Scientist: The site on spastin is a helical surface where greasy side chains lie among acidic and basic ones. How does a nanobody cover the nonpolar part while finding partners for the charges?

The target sequence is: MGSMEAERVRVFHKQAFEYISIALRIDEDEKAGQKEQAVEWYKKGIEELEKGIAVIVTGQGEQCERARRLQAKMMTNLVMAKDRLQLLE

The starting nanobody is: QVQLQESGGGLVQAGGSLRLSCAASGITLSSYDGAWYRQTPGKQRERIAIIYRSGRTRYVDSVKGRFTISRDDAKNTMYLQMNSLIPEDTAVYYCNLETVEDGDLSQFWGRGTQVTVSS

This is the structural model for those sequences.
């Protein structure tokens, strides 16, 4: 049970990072007309971060403790992603 | 050890200007996205300007046209030029550097500098 929740957190984190990495690359690009694409990728990444943060990880052991630490990192990433999204909108 | 040191804050009359500086040591500033945040008591910290590694900049609407973020790579220093200041700009201003590395966000924060705009 606890290891299933920990795995879910890891999957959401990985998916969120993939989306946010795409958004960051587009956001930094000088090419015109790509702002809306970055917005969409940030929104996708934010959704995955929120899903991962919402997982309830109550088990004991190293995997669960690592997952809870990862959730804390995801909260920091969420604030960053929302801050960048706000500058584009 | 990474350190960000803000300077240039203070008391200024409405309509005046200030230039904030953020000197970085222990890292190369141009390898990060740079930003200025501000915070008033009882409110959450707000990012008001960003300078991307590419040099491109973005601003929130409330400071567009009045504030300019910039950096000097040779001095490893980031700046915020603040013109046409109004009392609503009163806040503690923080510099921030951030990057994403190996799936993780890395951030560094300055300690903040007070800006007070009197009417």
């Amino acid at each position: 049970m606890g290891s299933m929740e920990a795995e879910r957190v890891r999957v959401f984190h990985k998916q969120a990072f993939e989306y946010i990495s795409i958004a960051l690359r587009i956001d930094e690009d000088e090419k015109a007309g790509q702002k809306e694409q970055a917005v969409e990728w940030y929104k996708k990444g934010i959704e995955e971060l929120e899903k991962g943060i919402a997982v309830i990880v109550t088990g004991q052991g190293e995997q669960c403790e690592r997952a809870r630490r990862l959730q804390a990192k995801m909260m920091t990433n969420l604030v960053m992603a929302k801050d960048r999204l706000q500058l584009l909108e | 050890q990474v350190q960000l040191q803000e300077s240039g804050g203070g008391l200024v009359q409405a309509g005046g200007s200030l230039r904030l500086s953020c000197a970085a040591s222990g890292i190369t500033l141009s390898s990060y996205d740079g930003a200025w945040y501000r915070q008033t008591p009882g409110k959450q910290r707000e990012r008001i300007a960003i300078i991307y590694r590419s040099g491109r900049t973005r601003y929130v609407d409330s400071v567009k046209g009045r504030f300019t973020i910039s950096r000097d790579d040779a001095k490893n220093t980031m700046y915020l030029q603040m013109n046409s200041l109004i009392p609503e700009d009163t806040a503690v201003y923080y510099c921030n550097l951030e990057t994403v590395e190996d799936g993780d966000l890395s951030q560094f924060w300055g300690r903040g500098t007070q800006v007070t705009v009197s009417s």

Colleague: The structures and binding changes here are all computational predictions, not observations. Numbering runs sequentially along each chain, not by an antibody scheme. At the start, the binder's CDR2 faces the target's Asp27 and Glu28, CDR3 lies over its Phe17, Leu24 and Met80, and framework residues meet its Asp83 and Leu87. Each mutant is made from the running best and compared with it.

Scientist: What about histidine in place of Arg58, with tyrosine in place of Gly103? The arginine forms a salt bridge with the target's Asp27 and rests on Leu88, while the glycine grazes its His13, Phe17 and Asn77.

Colleague: The pair gives a large predicted loss, with no reliable binding pose. Histidine is shorter and mostly neutral, so it probably cannot keep the salt bridge, but the bulky tyrosine could also be responsible.

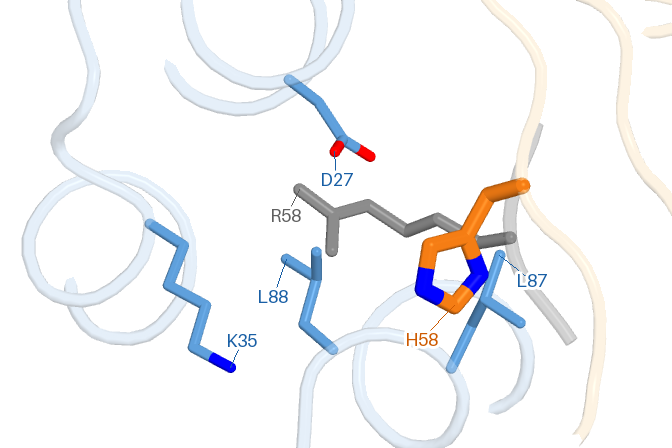
Histidine in place of Arg58 near Asp27 and Leu88, with the old side chain gray, the new one orange and target residues blue. Only one of the repeated predictions is pictured each time, with dashes for its possible hydrogen bonds; some don't hold up in repeat predictions, and the text doesn't count them.

Scientist: And phenylalanine in place of Tyr52, plus serine in place of that same Gly103? Tyr52 hydrogen bonds to the target's Asp27 and lies against both it and Glu28.

Colleague: That is computed to be unfavorable, and the placement becomes uncertain. Phenylalanine lacks the hydroxyl for that bond, and serine adds a side chain close to the target. Either might matter.

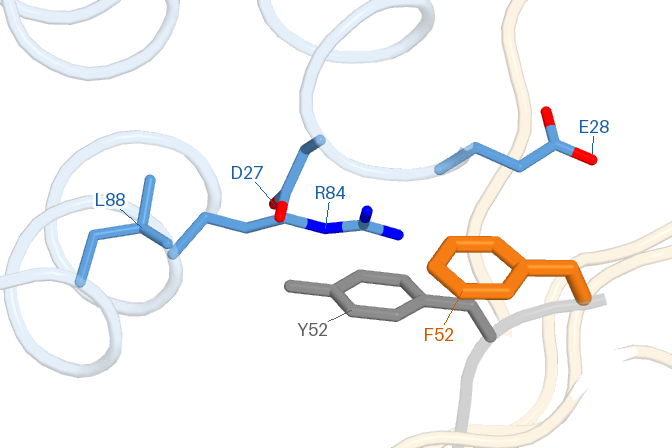
Phenylalanine in place of Tyr52, near the target's Asp27 and Glu28.

Scientist: Take lysine in place of Arg53, which pairs with the target's Glu28, and tyrosine in place of Val100, which touches its Phe17 and Leu24.

Colleague: A predicted gain, and this becomes the running best. Lys53 only brushes Glu28, but Tyr100 keeps valine's contacts and reaches the target's Ile20 and Met80. The binder's Arg58 also gains a hydrogen bond to the Asp27 backbone. Fuller coverage of the nonpolar patch is a plausible reason, though neither change appears alone.

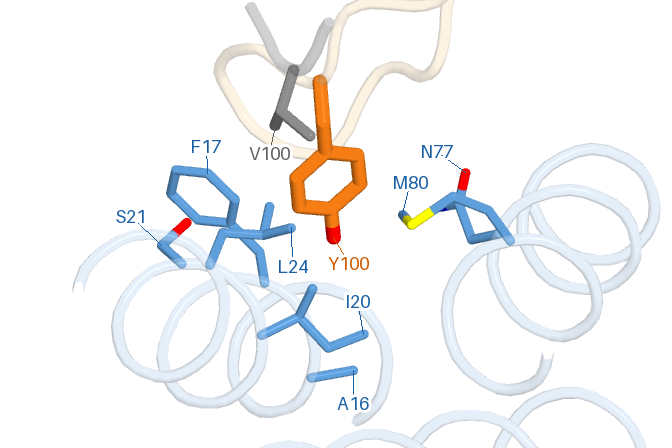
Tyrosine in place of Val100, among the target's Phe17, Ile20, Leu24 and Met80.

Scientist: Arg56 now lies against the target's Glu30 and forms a salt bridge with it. What does leucine in place of Arg56 do?

Colleague: It is computed to be strongly unfavorable, leaving no dependable pose. Leucine offers neither charge nor a side-chain hydrogen bond, which likely suits this acidic loop poorly.

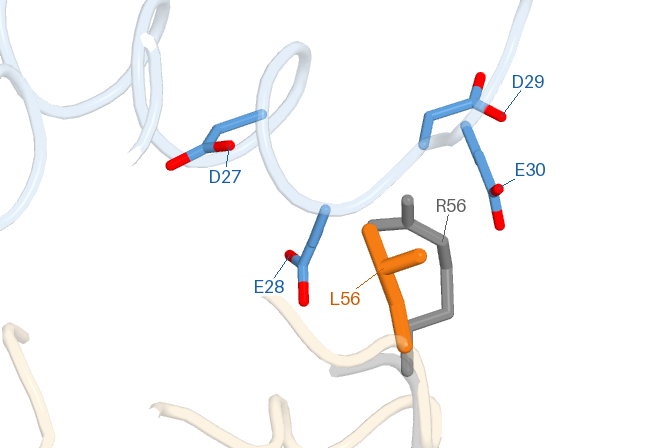
Leucine in place of Arg56, beside the target's Asp27, Glu28, Asp29 and Glu30.

Scientist: How about asparagine in place of Lys53, which has only that light contact with the target's Glu28?

Colleague: The predicted loss is large, and the model cannot place the binder with confidence. So faint a contact doesn't explain it. Perhaps a positive charge, from lysine or arginine, helps near the acidic patch even without a close pairing.

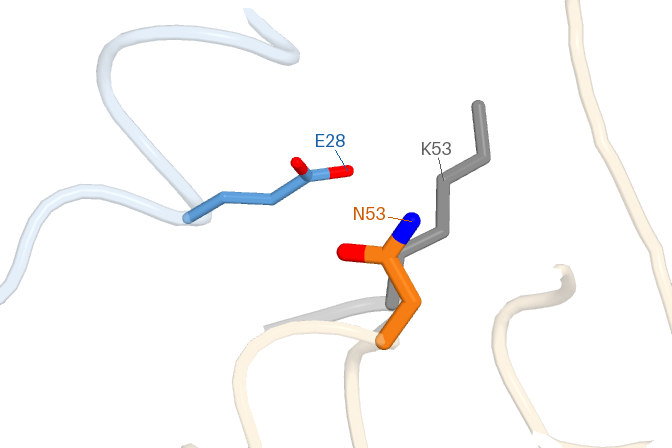
Asparagine in place of Lys53, near the target's Glu28.

Scientist: Consider arginine in place of Tyr52 and leucine in place of Gly103. The tyrosine bonds to the target's Asp27 and leans on Glu28, and the glycine's backbone now hydrogen bonds to its His13 and Asn77.

Colleague: Together they are computed to be very unfavorable, with no trustworthy pose. Arginine complements the acids in charge but may not fit as the ring does, and leucine may crowd the backbone's close approach.

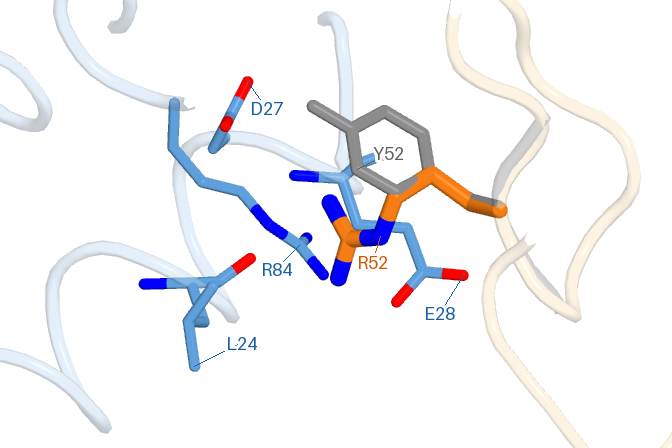
Arginine in place of Tyr52, overlaid on the earlier design's pose near the target's Asp27 and Glu28.

Scientist: What of proline in place of Glu98, with phenylalanine in place of Asp102? Glu98 forms a salt bridge with the target's Arg84, and Asp102 skims its His13 and Phe17.

Colleague: A large predicted loss, and no convincing complex emerges. Proline removes the charge pair and restricts the backbone, which could reshape CDR3. The phenylalanine's share is unknown.

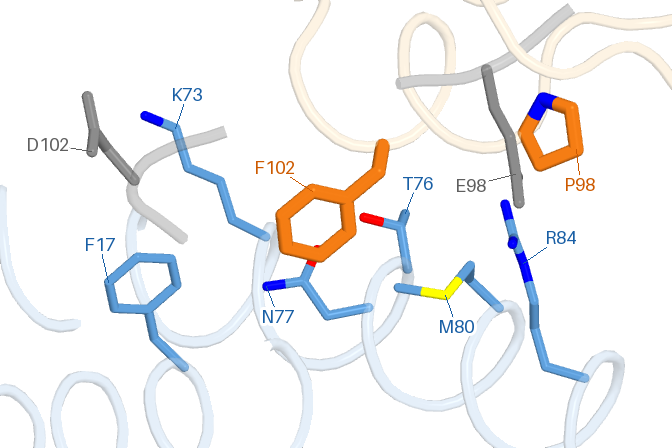
Proline in place of Glu98 and phenylalanine in place of Asp102, overlaid on the earlier design's pose with the target's Phe17, Met80 and Arg84.

Scientist: Leu105 sits against the target's Thr76, Asn77 and Met80. How does methionine in place of Leu105 fare?

Colleague: It is computed to be unfavorable. Methionine keeps Asn77 and Met80 but leaves Thr76, and the binder's Gly103 loses its bond to Asn77. New packing by the binder's Asp104 on Lys73 and Gln107 on Met80 apparently doesn't compensate. A flexible chain may brace the loop less well.

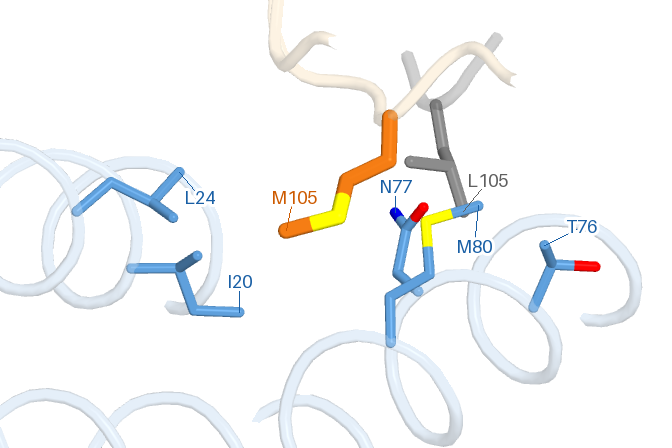
Methionine in place of Leu105, near the target's Thr76, Asn77 and Met80.

Scientist: And phenylalanine in place of Leu105, starting from those same contacts?

Colleague: That brings a large predicted gain and becomes the running best. The ring touches the target's Ile20, Asn77, Met80 and Ala81, and its backbone hydrogen bonds to Asn77. The binder's Asp104 trades its salt bridge with Lys73 for packing there and bonds to His13 and Asn77, while Tyr100 gives up Met80. A rigid, nonpolar ring probably fills the space between the helices better and settles the loop.

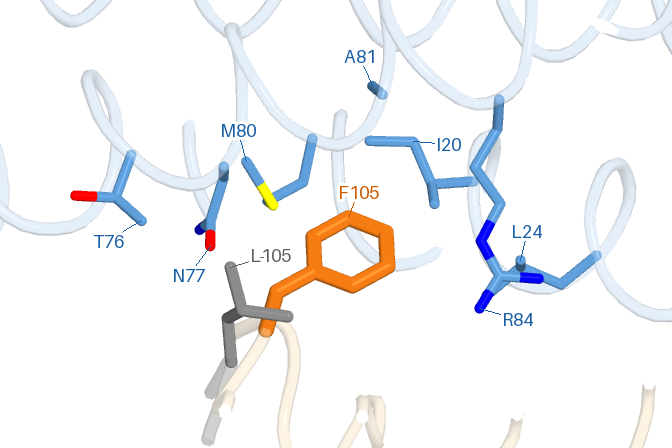
Phenylalanine in place of Leu105, among the target's Ile20, Asn77, Met80 and Ala81.

Scientist: Suppose we combine tyrosine in place of Arg56 with arginine in place of Glu98. Here Arg56 bonds to the backbone of the target's Asp29 and touches Glu30, and Glu98 still pairs with its Arg84.

Colleague: The result is a large predicted loss without a credible pose. One change removes a positive charge from the acidic loop, and the other points one toward Arg84. Both could hurt electrostatically.

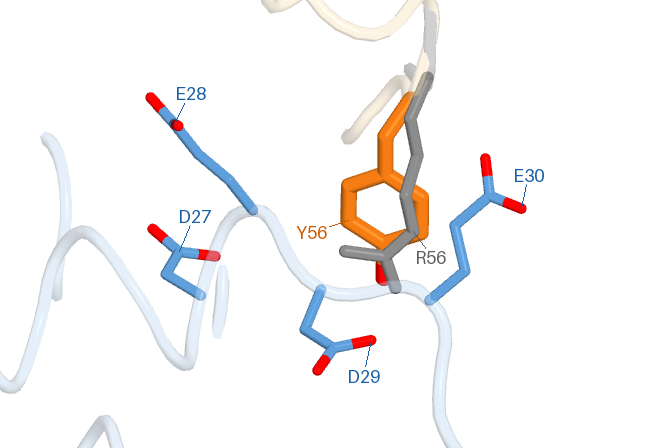
Tyrosine in place of Arg56, overlaid on the earlier design's pose by the target's Asp29 and Glu30.

Scientist: What happens with aspartate in place of Ser31, a CDR1 residue with no persistent target contact?

Colleague: It is computed to be neutral, so the running best stands. Aspartate makes no lasting contact either, and its charge is probably too distant to matter.

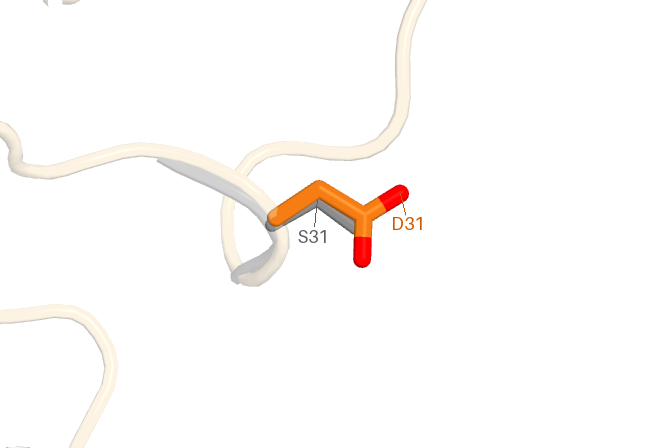
Aspartate in place of Ser31, with no target residue near enough to draw.

Scientist: And asparagine in place of Ser106, which likewise has no regular partner on the target?

Colleague: Predicted binding is essentially unchanged, and the serine stays. The binder's Tyr52 picks up packing on Asp27, but the asparagine itself finds no partner, which probably explains the indifference.

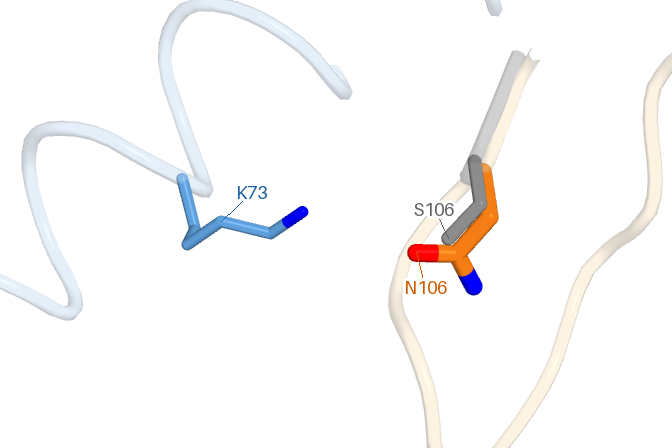
Asparagine in place of Ser106, near the target's Lys73.

Scientist: Try serine in place of Asp33 and asparagine in place of Asp104. Asp33 pairs with the target's Arg84 but sits near the like-charged Glu28. Asp104 bonds to its His13 and Asn77 and touches Lys73.

Colleague: This mutant is computed to be unfavorable. Asn104 keeps those contacts, while Ser33 hardly reaches Glu28 or Arg84. The binder's Ile50 and Glu98 add packing on Arg84 and Met80, respectively. Losing the salt bridge may outweigh the relief from repulsion, though the missing charge near Lys73 could also count.

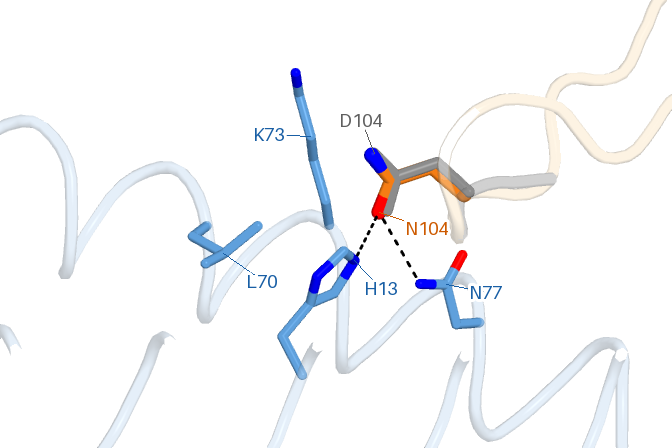
Asparagine in place of Asp104, near the target's His13, Lys73 and Asn77.

Scientist: What about asparagine in place of Tyr52 by itself, given the tyrosine's bond to the target's Asp27 and its contact with Glu28?

Colleague: It produces a large predicted loss. Asparagine still touches Glu28 but makes no bond to Asp27, and the binder's Arg47 comes away from Asp83. Polarity alone seems insufficient, and the ring likely supplies the necessary reach.

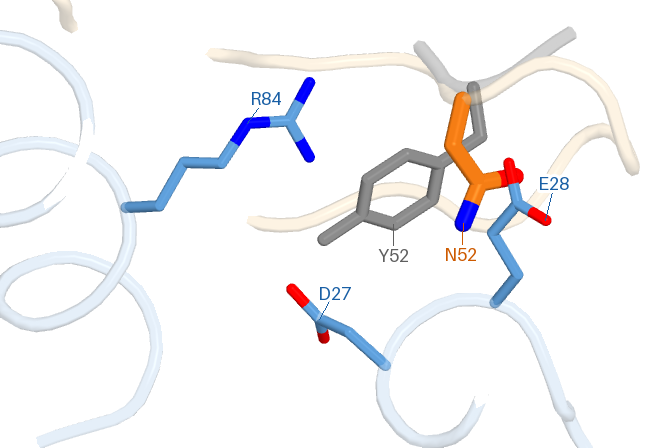
Asparagine in place of Tyr52, near the target's Asp27 and Glu28.

Scientist: How does lysine in place of Arg58 compare? The arginine engages both the side chain and backbone of the target's Asp27, and rests on Leu88.

Colleague: The swap is computed to be unfavorable. Lysine keeps the Asp27 salt bridge and Leu88 contact, and even pairs with Glu30, but loses the backbone bond. Arginine's broad guanidinium group probably serves both parts of Asp27 better.

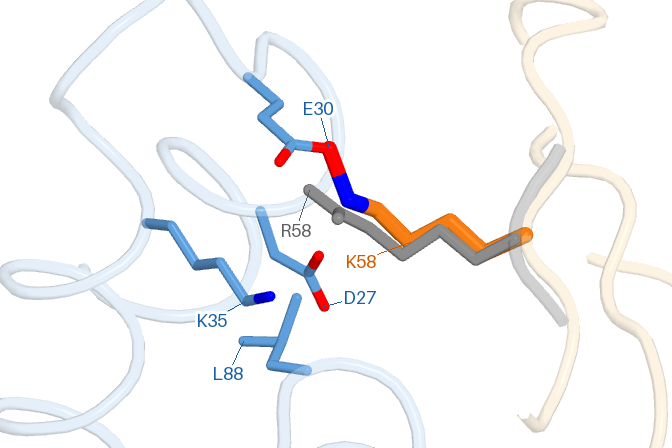
Lysine in place of Arg58, near the target's Asp27, Glu30 and Leu88.

Scientist: And tyrosine in place of Asp104, which bonds to the target's His13 and Asn77 beside Lys73?

Colleague: A predicted loss. The ring lies against His13, Leu70 and Lys73, and the binder's Tyr52 and Glu98 add some packing, but the hydrogen bonds at position 104 disappear. This spot appears to value a compact polar group over extra surface.

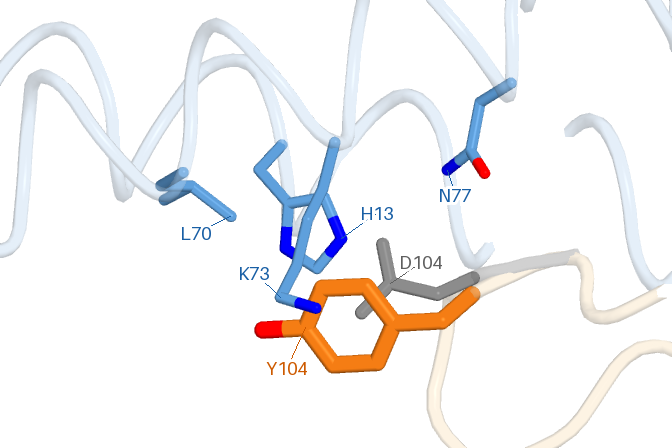
Tyrosine in place of Asp104, among the target's His13, Leu70, Lys73 and Asn77.

Scientist: Gln107 touches the target's Met80. What does valine in place of Gln107 give?

Colleague: It is computed to be favorable and becomes the running best. Valine keeps Met80, while the binder's Tyr52 gains packing on Asp27 and its Arg58 on Leu87. A small nonpolar side chain may suit methionine better than an amide does, though the local contacts alone don't settle it.

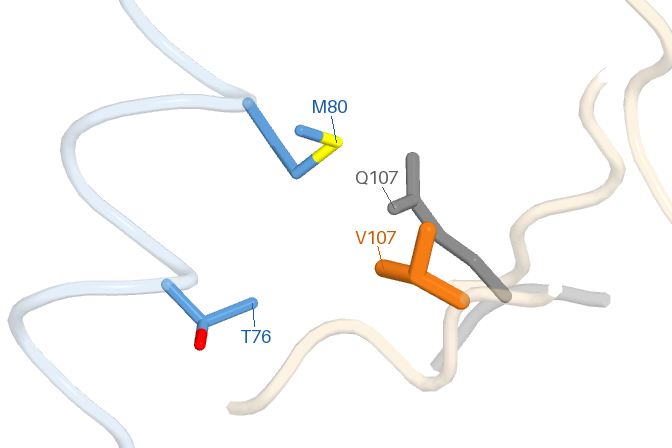
Valine in place of Gln107, near the target's Thr76 and Met80.

Scientist: Take phenylalanine in place of Tyr52 with arginine in place of Gly103. The tyrosine bonds to the target's Asp27 and lies on it and Glu28, while the glycine's backbone bonds to its His13 and Asn77.

Colleague: The predicted loss is large. Phe52 keeps the packing but loses the hydrogen bond. Arg103 retains the backbone bonds and adds contact with His13 and Phe17, and the binder's Asp104 now packs against Asn77. The missing hydroxyl is a suspect, but arginine could also strain the loop.

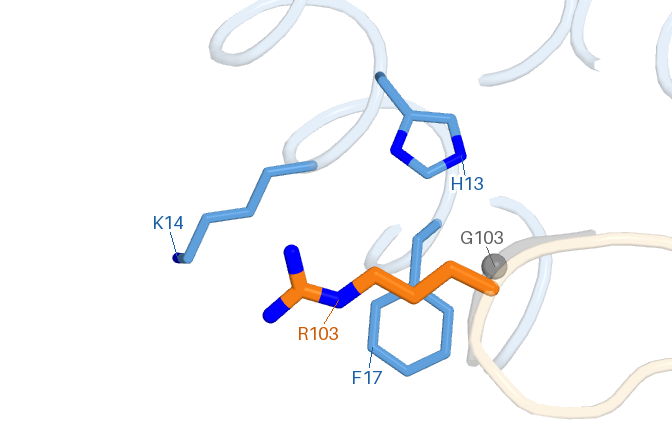
Arginine in place of Gly103, near the target's His13, Lys14 and Phe17.

Scientist: And threonine in place of Tyr52, with those same contacts, plus tyrosine in place of Phe105? That ring now meets the target's Leu24, Asn77, Met80 and Arg84, with its backbone bonded to Asn77.

Colleague: The combination is computed to be strongly unfavorable, and the pose is unresolved. Threonine is probably too short for Asp27, and Tyr105 might bury an unpaired hydroxyl. Their effects cannot be separated.

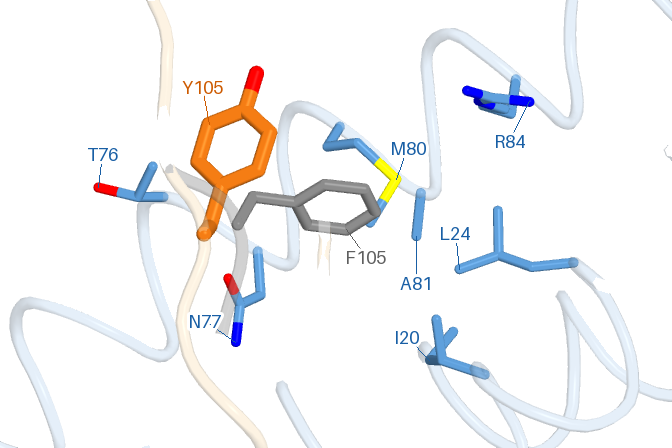
Tyrosine in place of Phe105, near the target's Leu24, Asn77, Met80 and Arg84.

Scientist: Which design is best overall?

Colleague: The one carrying Lys53, Tyr100, Phe105 and Val107. It has a confidently modelled interface and a large predicted gain over the start.

Its sequence is: QVQLQESGGGLVQAGGSLRLSCAASGITLSSYDGAWYRQTPGKQRERIAIIYKSGRTRYVDSVKGRFTISRDDAKNTMYLQMNSLIPEDTAVYYCNLETYEDGDFSVFWGRGTQVTVSS

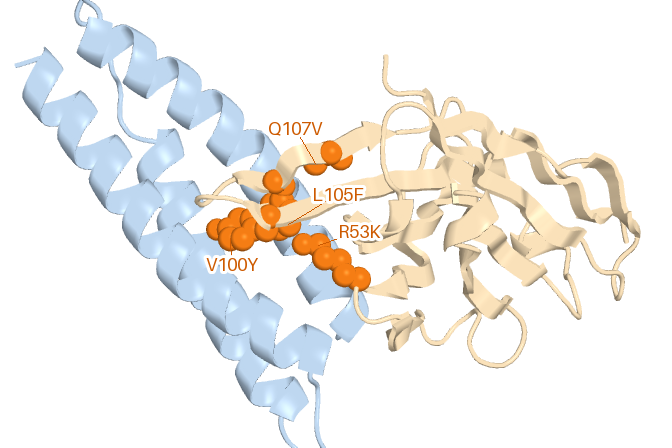
The final complex, with spastin pale blue, the nanobody pale orange and side chains that differ from the start as orange spheres.

Scientist: So what does this target want from a binder?

Colleague: The predictions favor nonpolar coverage from CDR3: phenylalanine at 105 between the helices, valine at 107 on the target's Met80 and, less certainly, tyrosine at 100 over its Phe17, Ile20 and Leu24. Beside these, the binder's Asp104 and Gly103 backbone hydrogen bond to His13 and Asn77. Glycine looks safest at 103, although it is never changed alone.

At the target's acidic patch, they favor the binder's Tyr52, arginines at 56 and 58, and a positive charge at 53. The target's Arg84 appears to want acidic partners at 33 and 98, though that evidence comes from paired changes. The binder's Tyr37, Arg47 and Ile50 meet Asp83 and Leu87 but are untested, while 31 and 106 tolerate the changes tried.

The predictions argue against removing CDR2's positive charges, replacing Tyr52, putting flexible methionine at 105, or trading the hydrogen bonds at 104 for bulk.